Biochemist: The target is the acid stress protein IbaG from Betaproteobacteria: MTAEQLRSLIAAGLPCEHLDVSGDGRHWYATVVSPAFEGKRPVQRHQMVYATLGQRLHTDEVHALSMKTLTPAEWRAQAESARG

The starting binder is an antibody Fv: VH: EVQLLESGGGLVQPGGSLRLSCAASGFISDLLLVSWVRQAPGKGLEWVSSIFVFGGLTYYADSVKGRFTISRDNSKNTLYLQMNSLRAEDTAVYYCAREEYDSSYYSTTMDVWGQGTTVTVSS VL: QAVLTQPASLSASPGASASLTCTLRSGFRVSNYVIYWYQQKPGSPPQYLLRYLNDSNKQQGSGVPSRFSGSKDASANAGILLISGLQSEDEADYYCMIVDMGDRVFGGGTKLTVL

The two are predicted to dock like this:
């Protein structure tokens, strides 16, 4: 499993305005920005991302996935704060 | 330059089985996802199943779960749809379509379609 | 379960505009989905036209004329395919699609007649 493969799986099942995936092949870090998260609590957002991965969340290919799951509005707000 | 060609369609009795093939020519992407979409005579498009080519992850519409199996032959540029326990409502033209990842828009698109193969389920 | 509803038919004159609607079932907000559009002519497989999430995230299919465009009507909870300057070759069936949790959901299709 590569970062590009994991990115494509998420993007194939979830509309994204921004999607970043990094990791070492077993431990993964994702920033997922999707309008579909609107009105969803963090646990629901994580479940939506997990659904795009199917069974792979529990295999050696995707051992651990740390996620930041944001709406576009939340993403823009963070970008504005970072600029000061 | 990817081209897709379906085959294996035919006439089969209810309860029977068929295996459809989708042969791909041209360059295969590591991120390729392939879908089967069917169209009953005079009706609209209905998604059937998808496979992520290199990961083997599969998706099925509820109407076919437990009866259809999508798979890949790793030694050939070919995907299969094994259709079991066929019913009259499975009568359709079956298309395979490639989905390509676009990193600029973080999405996939069914941008290449085959010509279709016809399945008729009739007594 | 997400459902897309399209009118069965629409007629328009050459040179006019056609606005094809794709309405998402209540409980699902159109602003949360990419709306994909496909054209199908008799005897041929579907062809990808375009996709639309918003004005900053949209894509025209290769070789698709600019007179085809996508948008959304939030008050109607609908995706819109606008075809301006209608030509006879635009006579076809048009399908919208979304992806919901990996499931590809098609609308029922609209037959566009150019008279």
């Amino acid at each position: 499993m590569t970062a590009e493969q994991l990115r494509s799986l998420i993007a194939a099942g979830l509309p994204c305005e921004h999607l970043d995936v990094s990791g070492d092949g077993r431990h993964w870090y994702a920033t997922v920005v999707s309008p579909a998260f609107e009105g969803k609590r963090p646990v629901q957002r994580h479940q939506m991302v997990y659904a795009t991965l199917g069974q792979r969340l529990h295999t050696d290919e995707v051992h651990a996935l740390s996620m930041k799951t944001l709406t576009p509005a939340e993403w823009r707000a963070q970008a504005e704060s970072a600029r000061g | 330059e990817v081209q897709l060609l379906e085959s294996g369609g035919g006439l089969v009795q209810p309860g029977g089985s068929l295996r459809l093939s989708c042969a791909a020519s041209g360059f295969i992407s590591d991120l390729l996802l392939v879908s089967w979409v069917r169209q009953a005579p005079g009706k609209g498009l209905e998604w059937v199943s998808s496979i992520f080519v290199f990961g083997g992850l599969t998706y099925y519409a509820d109407s076919v779960k437990g009866r259809f199996t999508i798979s890949r032959d790793n030694s050939k540029n070919t995907l299969y749809l094994q259709m079991n326990s066929l019913r009259a409502e499975d009568t359709a033209v079956y298309y395979c379509a490639r989905e390509e990842y676009d990193s600029s828009y973080y999405s996939t698109t069914m941008d290449v379609w085959g010509q279709g193969t016809t399945v008729t389920v009739s007594s | 379960q997400a459902v897309l509803t399209q009118p069965a038919s629409l007629s328009a004159s050459p040179g006019a505009s056609a606005s094809l609607t794709c309405t998402l079932r209540s409980g699902f907000r159109v602003s949360n989905y990419v709306i994909y559009w496909y054209q199908q002519k008799p005897g041929s497989p579907p062809q990808y036209l375009l996709r639309y999430l918003n004005d900053s995230n949209k894509q025209q299919g290769s070789g698709v004329p600019s007179r085809f465009s996508g948008s959304k009507d939030a008050s109607a909870n609908a995706g819109i395919l606008l075809i301006s300057g209608l030509q006879s070759e635009d006579e076809a069936d048009y399908y919208c699609m979304i992806v919901d949790m990996g499931d590809r959901v098609f609308g029922g299709g609209t037959k566009l007649t150019v008279l």

Where do they meet?

Structural biologist: All structures and binding outcomes here are computed, not measured. H: and L: mark the antibody's heavy and light chains, each numbered sequentially, and target residues have no prefix. The heavy chain lies against the helix carrying Q5, S8, L9 and A12, the E17 to L19 strand, and the region around T52. The light chain meets G13, P15, E17, P35, A36 and M48.

Biochemist: With that design as the reference, what does N to S at position L:54 do?

Structural biologist: L:N54, in CDR-L2, hydrogen-bonds to E17. The mutation is predicted to be tolerated, with no gain, so the reference stays. Serine keeps the bond and seems an adequate substitute, although L:L53 loses contact with P35.

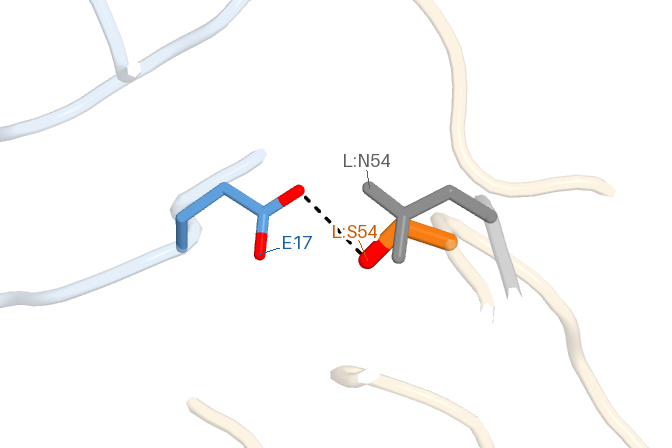
N to S at position L:54 beside E17, with the old side chain gray, the new one orange and target residues blue. Here and below, any dashes link polar atoms that lie close in one sampled model; a bond that most other predictions lack is treated as absent in the text.

Biochemist: And S to R at position H:104?

Structural biologist: This CDR-H3 serine has no lasting contact with the target, and predicted binding is essentially unchanged. Arginine finds no partner either, which probably explains the indifference. L:L53 again leaves P35.

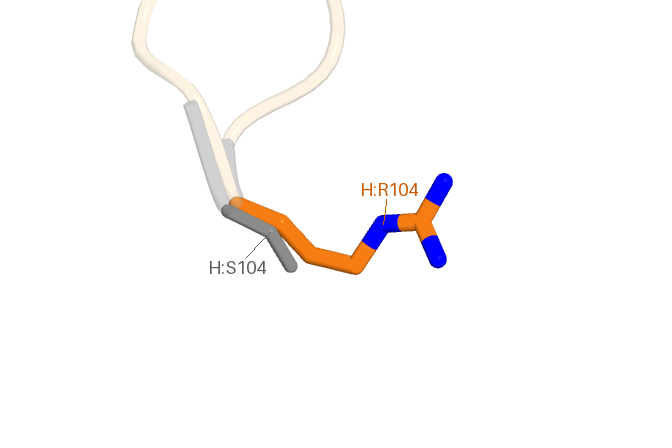
S to R at position H:104, with no target residue near enough to draw.

Biochemist: What about F to Y at position H:52?

Structural biologist: H:F52, in CDR-H2, rests against L9. Tyrosine is predicted to impair binding severely. The variant cannot be placed reliably on the target, so I can only infer that the added hydroxyl is costly to bury against a hydrophobic surface.

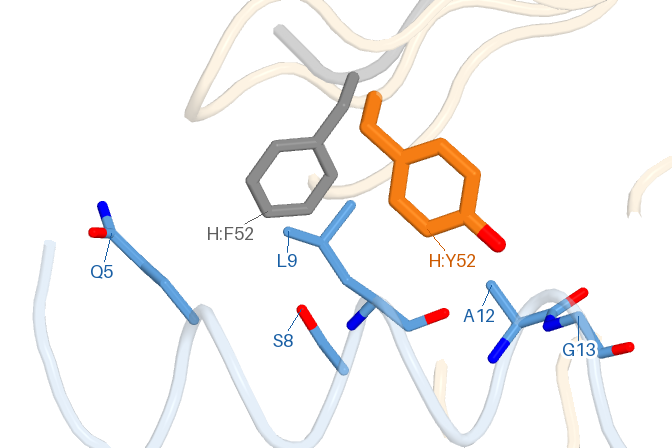
F to Y at position H:52, overlaid on the reference pose, with Q5, S8, L9, A12 and G13.

Biochemist: In the same loop, G to N at position H:55?

Structural biologist: The glycine backbone hydrogen-bonds to R56. Asparagine is predicted to improve binding, and this variant becomes the reference. The new residue only grazes L9 and E61, but H:L32 now meets S8 and H:L57 meets G54, while H:L31 leaves E4 and Q5. The benefit may come from this resettling of the heavy-chain loops.

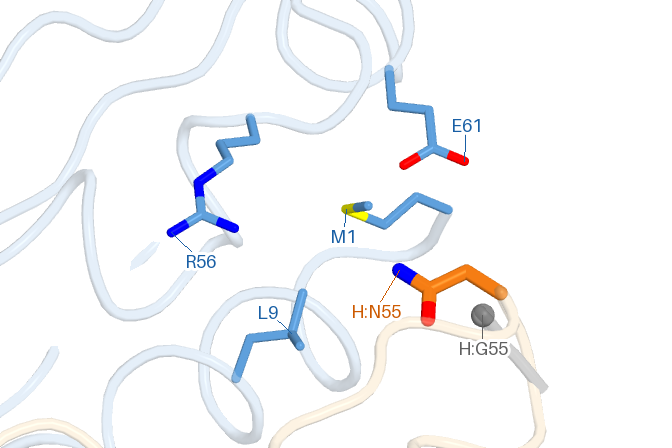
G to N at position H:55, with M1, L9, R56 and E61.

Biochemist: Suppose we combine Y to K at position H:106 with N to S at position L:32.

Structural biologist: H:Y106 lies along C16, E17, H18 and L19 and hydrogen-bonds to H18, while L:N32 sits against P35 and A36. The pair is predicted to be damaging. Lysine retains only C16 and L19, and serine bonds to the P35 backbone. Losing the ring's coverage of the strand is a plausible cause, but the two effects cannot be separated.

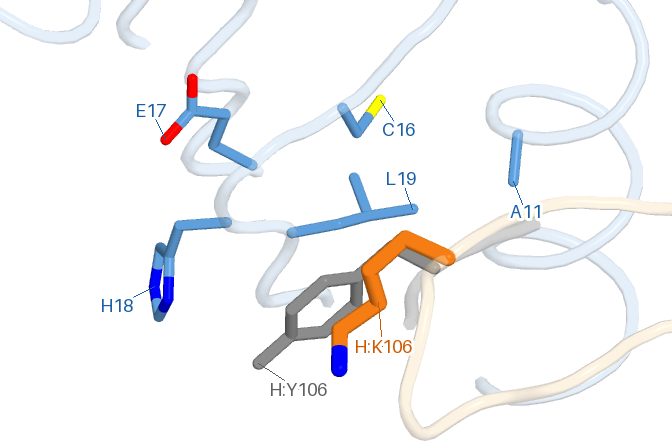
Y to K at position H:106, with A11 and C16 through L19.

Biochemist: How does Y to L at position H:59 fare?

Structural biologist: The tyrosine hydrogen-bonds to the backbone of T52. Replacing it is predicted to be highly damaging. Leucine makes no persistent contact, presumably because it has neither the reach nor the hydroxyl for that bond.

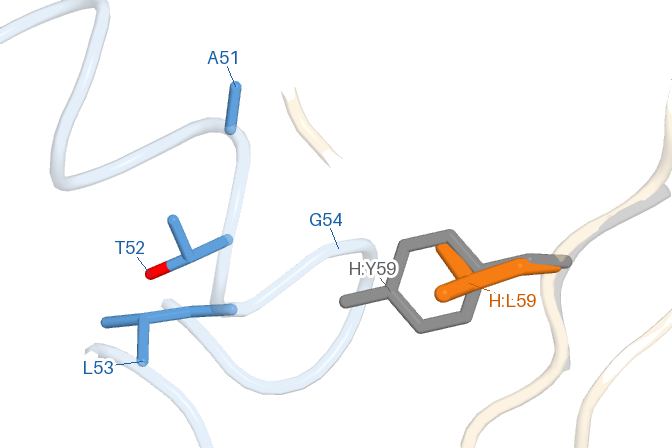
Y to L at position H:59, with A51, T52, L53 and G54.

Biochemist: And F to D at position H:54?

Structural biologist: H:F54 covers Q5 and L9. Aspartate is predicted to impair binding greatly, and no trustworthy arrangement of the complex emerges. A short, charged side chain that prefers water is probably a poor cover for L9.

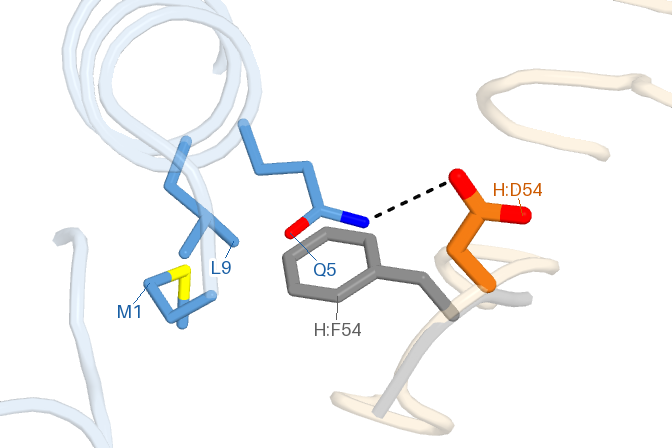
F to D at position H:54, with M1, Q5 and L9.

Biochemist: What happens with L to I at position L:53?

Structural biologist: This leucine leans on E17. Isoleucine is predicted to be tolerated, without displacing the reference. It touches P35 instead, L:N32 gains a bond to the P35 backbone, and H:L31 returns to E4 and Q5 as H:L32 leaves S8. With size and hydrophobicity conserved, these exchanges seem to balance.

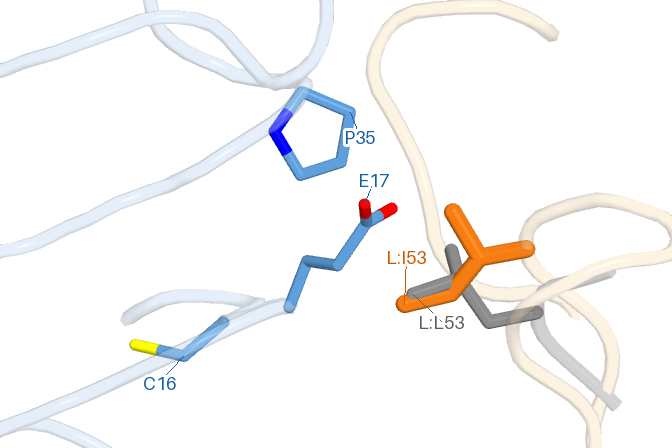
L to I at position L:53, with C16, E17 and P35.

Biochemist: Take F to Q at position H:54 together with N to R at position L:54.

Structural biologist: The phenylalanine contacts Q5 and L9, and the asparagine bonds to E17. Together the mutations are predicted to be very damaging, with the complex too uncertain to read contacts from. Another polar replacement for H:F54 fits the aspartate result, but the arginine could contribute too.

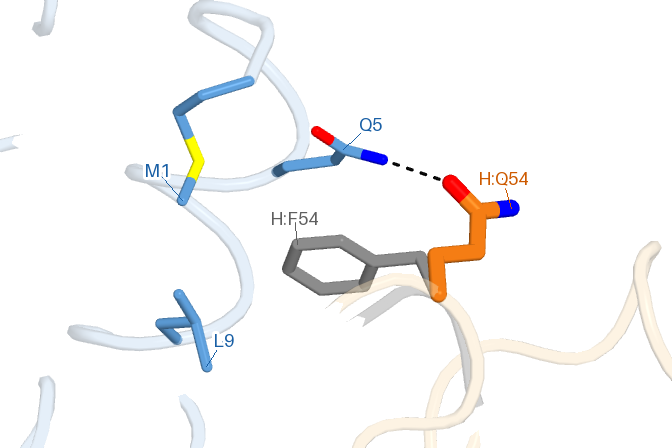
F to Q at position H:54, with M1, Q5 and L9.

Biochemist: What of Y to H at position H:101, also with N to R at position L:54?

Structural biologist: H:Y101 spans E4, R7, S8 and A11 along the helix, and L:N54 has its bond to E17. This combination is predicted to impair binding sharply, and it yields no dependable pose. Histidine may cover too little helix, or arginine may be too long despite a charge that complements E17. Neither mutation is isolated here.

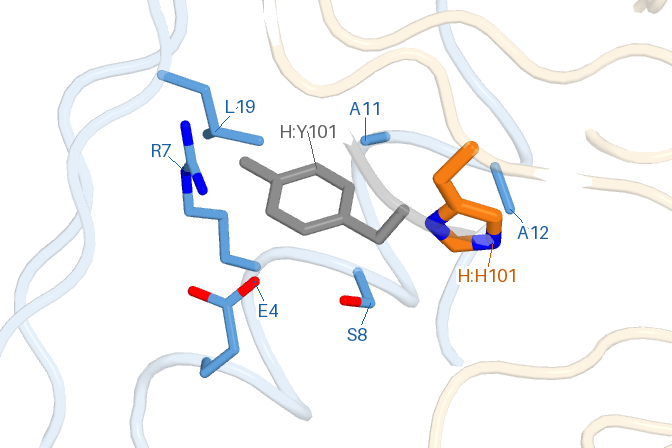
Y to H at position H:101, with E4, R7, S8, A11, A12 and L19.

Biochemist: And S to F at position L:31?

Structural biologist: The serine, in CDR-L1, only brushes P35. The mutation is predicted to be neutral and is not carried forward. Phenylalanine makes the same marginal contact, suggesting that this position is too peripheral for extra bulk to count.

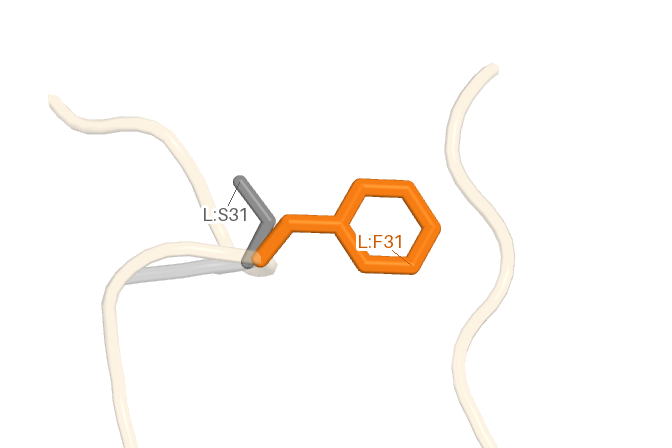
S to F at position L:31, with no target residue close enough to show.

Biochemist: How about Y to P at position H:101 alone?

Structural biologist: That removes the ring lying across E4, R7, S8 and A11, and it is predicted to be severely damaging. No reliable complex is available to inspect. Proline offers much less surface and restricts the backbone, so it may both uncover the helix and distort CDR-H3.

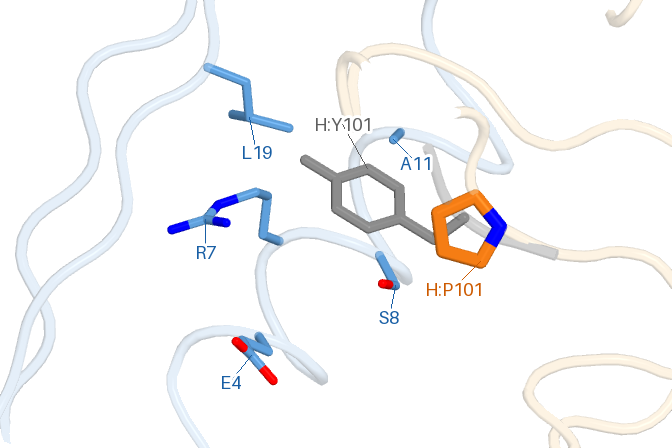
Y to P at position H:101, with E4, R7, S8, A11 and L19.

Biochemist: What does L to F at position L:53 give?

Structural biologist: In place of the leucine against E17, phenylalanine is predicted to impair binding drastically, leaving the antibody's placement unresolved. Since isoleucine is accepted, I suspect the larger, rigid ring does not fit.

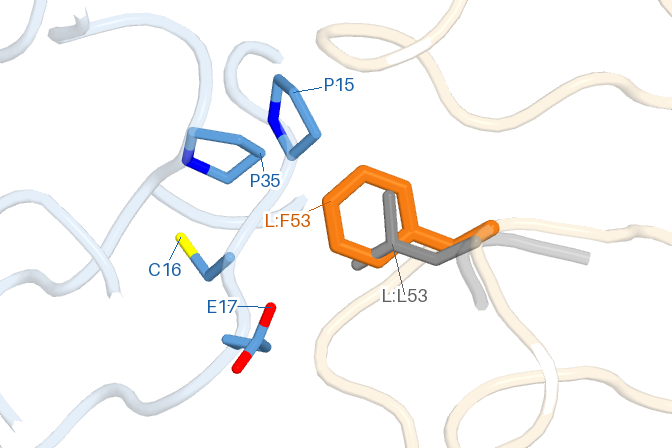
L to F at position L:53, with P15, C16, E17 and P35.

Biochemist: And R to K at position L:104?

Structural biologist: This CDR-L3 arginine hydrogen-bonds to the A12 backbone. Lysine is predicted to be damaging. It keeps the charge but holds no stable contact, so arginine's reach and hydrogen-bonding geometry appear to be what matter.

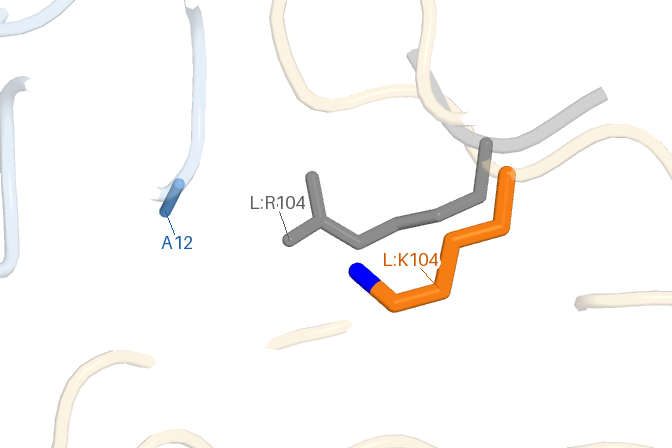
R to K at position L:104, with A12.

Biochemist: Consider N to Q at position L:32 plus N to S at position L:54.

Structural biologist: L:N32 touches P35 and A36, and L:N54 bonds to E17. The pair is predicted to improve binding greatly, and both mutations join H:N55 in the reference. Glutamine keeps the packing and adds hydrogen bonds to the backbone of P35 and E38, while serine maintains the E17 bond. Because the serine alone is neutral in the starting design, glutamine probably supplies the gain, its extra methylene bringing the amide within reach of that backbone.

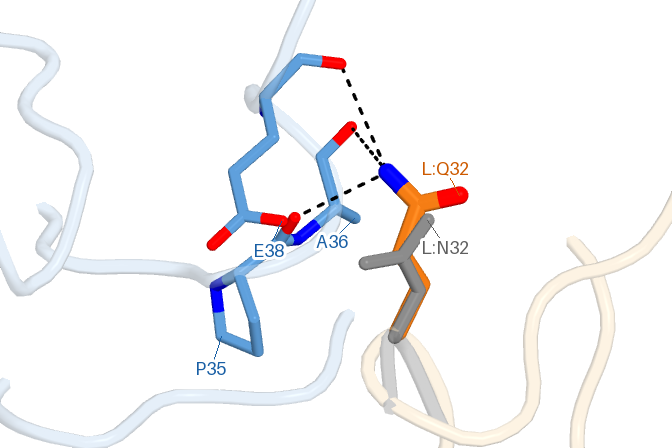
N to Q at position L:32, with P35, A36 and E38.

Biochemist: From there, Y to L at position H:106?

Structural biologist: The tyrosine still covers C16 through L19 and bonds to H18. Leucine is predicted to impair binding. It touches C16, H18 and L19 but loses E17 and the hydrogen bond. Elsewhere, H:Y101 leaves R7 and L:S54 releases E17, although H:L57 gains contact with the target's L53. Hydrophobicity alone seems insufficient along this strand.

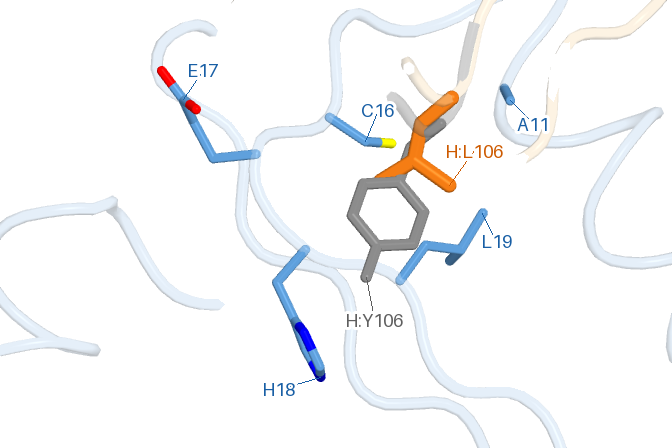
Y to L at position H:106, with A11 and C16 through L19.

Biochemist: What about V to A at position L:34?

Structural biologist: The valine sits against P15. Alanine is predicted to be advantageous, making this variant the reference. It hardly reaches P15, but L:L53 now settles against that proline. Trimming the side chain may give the neighboring loop room to fit.

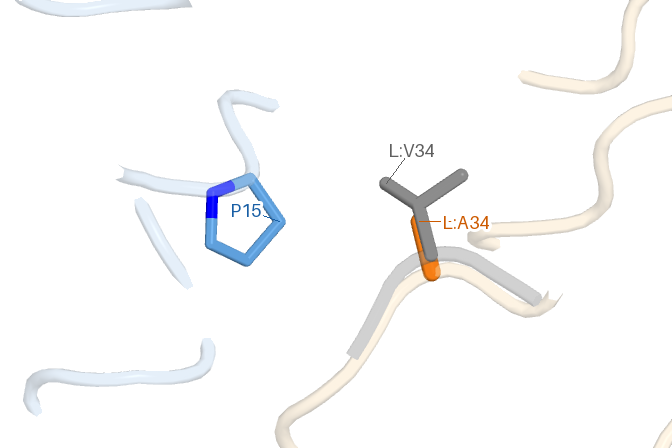
V to A at position L:34, with P15.

Biochemist: And L to N at position L:53?

Structural biologist: The leucine now contacts P15, E17 and P35. Its replacement is predicted to be strongly damaging. Asparagine merely skims those residues and C16, and L:Q32 loses its bond to the P35 backbone. The heavy chain shifts too: H:L31 gains E4 and Q5, H:Y101 gains E4, and H:L32 leaves S8. A polar amide probably suits the space between two prolines poorly.

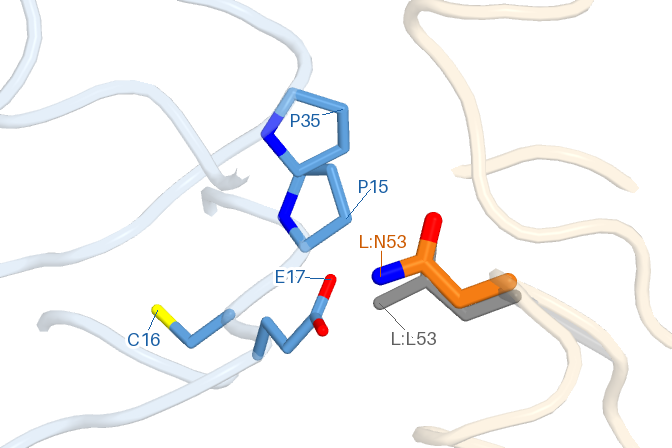
L to N at position L:53, with P15, C16, E17 and P35.

Biochemist: Which design comes out best overall?

Structural biologist: The one with G to N at position H:55, N to Q at position L:32, V to A at position L:34 and N to S at position L:54. Together these are predicted to improve binding greatly over the start. Its sequence is: VH: EVQLLESGGGLVQPGGSLRLSCAASGFISDLLLVSWVRQAPGKGLEWVSSIFVFNGLTYYADSVKGRFTISRDNSKNTLYLQMNSLRAEDTAVYYCAREEYDSSYYSTTMDVWGQGTTVTVSS VL: QAVLTQPASLSASPGASASLTCTLRSGFRVSQYAIYWYQQKPGSPPQYLLRYLSDSNKQQGSGVPSRFSGSKDASANAGILLISGLQSEDEADYYCMIVDMGDRVFGGGTKLTVL

Its interface is modelled with confidence. L:Q32 bonds to the backbone of P35, A36 and E38, L:S54 and L:S56 to E17, and L:N57 to the C16 backbone. The backbone of H:N55 bonds to R56.

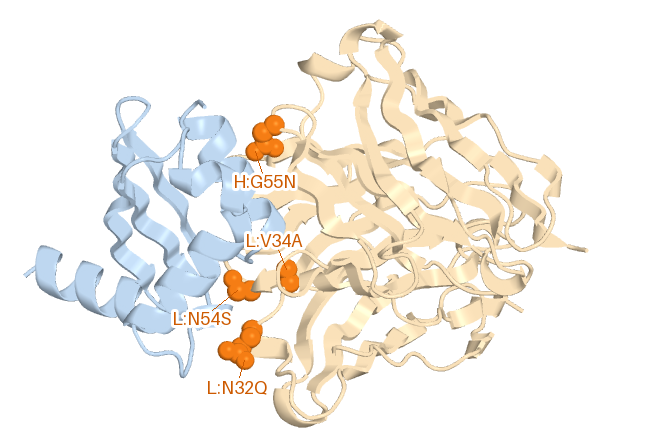
The whole final complex, with the target pale blue, the binder pale orange and side chains that differ from the start as orange spheres.

Biochemist: So what does this target want from a binder?

Structural biologist: The predictions favor aromatic cover from the heavy chain: H:F52 and H:F54 around L9, H:Y101 along the helix at S8 and A11, and H:Y106 on the strand at H18. They also favor side chains long enough to hydrogen-bond to the target's backbone, namely H:Y59 at T52, L:R104 at A12 and L:Q32 around P35 and E38. Near P15, they prefer a small residue at L:34 and a medium aliphatic one at L:53. Asparagine is preferred over glycine at H:55, either serine or asparagine serves at L:54, and H:104 and L:31 each accept the larger residue tried.

They argue against adding polarity around L9, replacing the contacting tyrosines, treating lysine as equivalent to arginine at L:104, and putting an aromatic ring or a polar amide at L:53.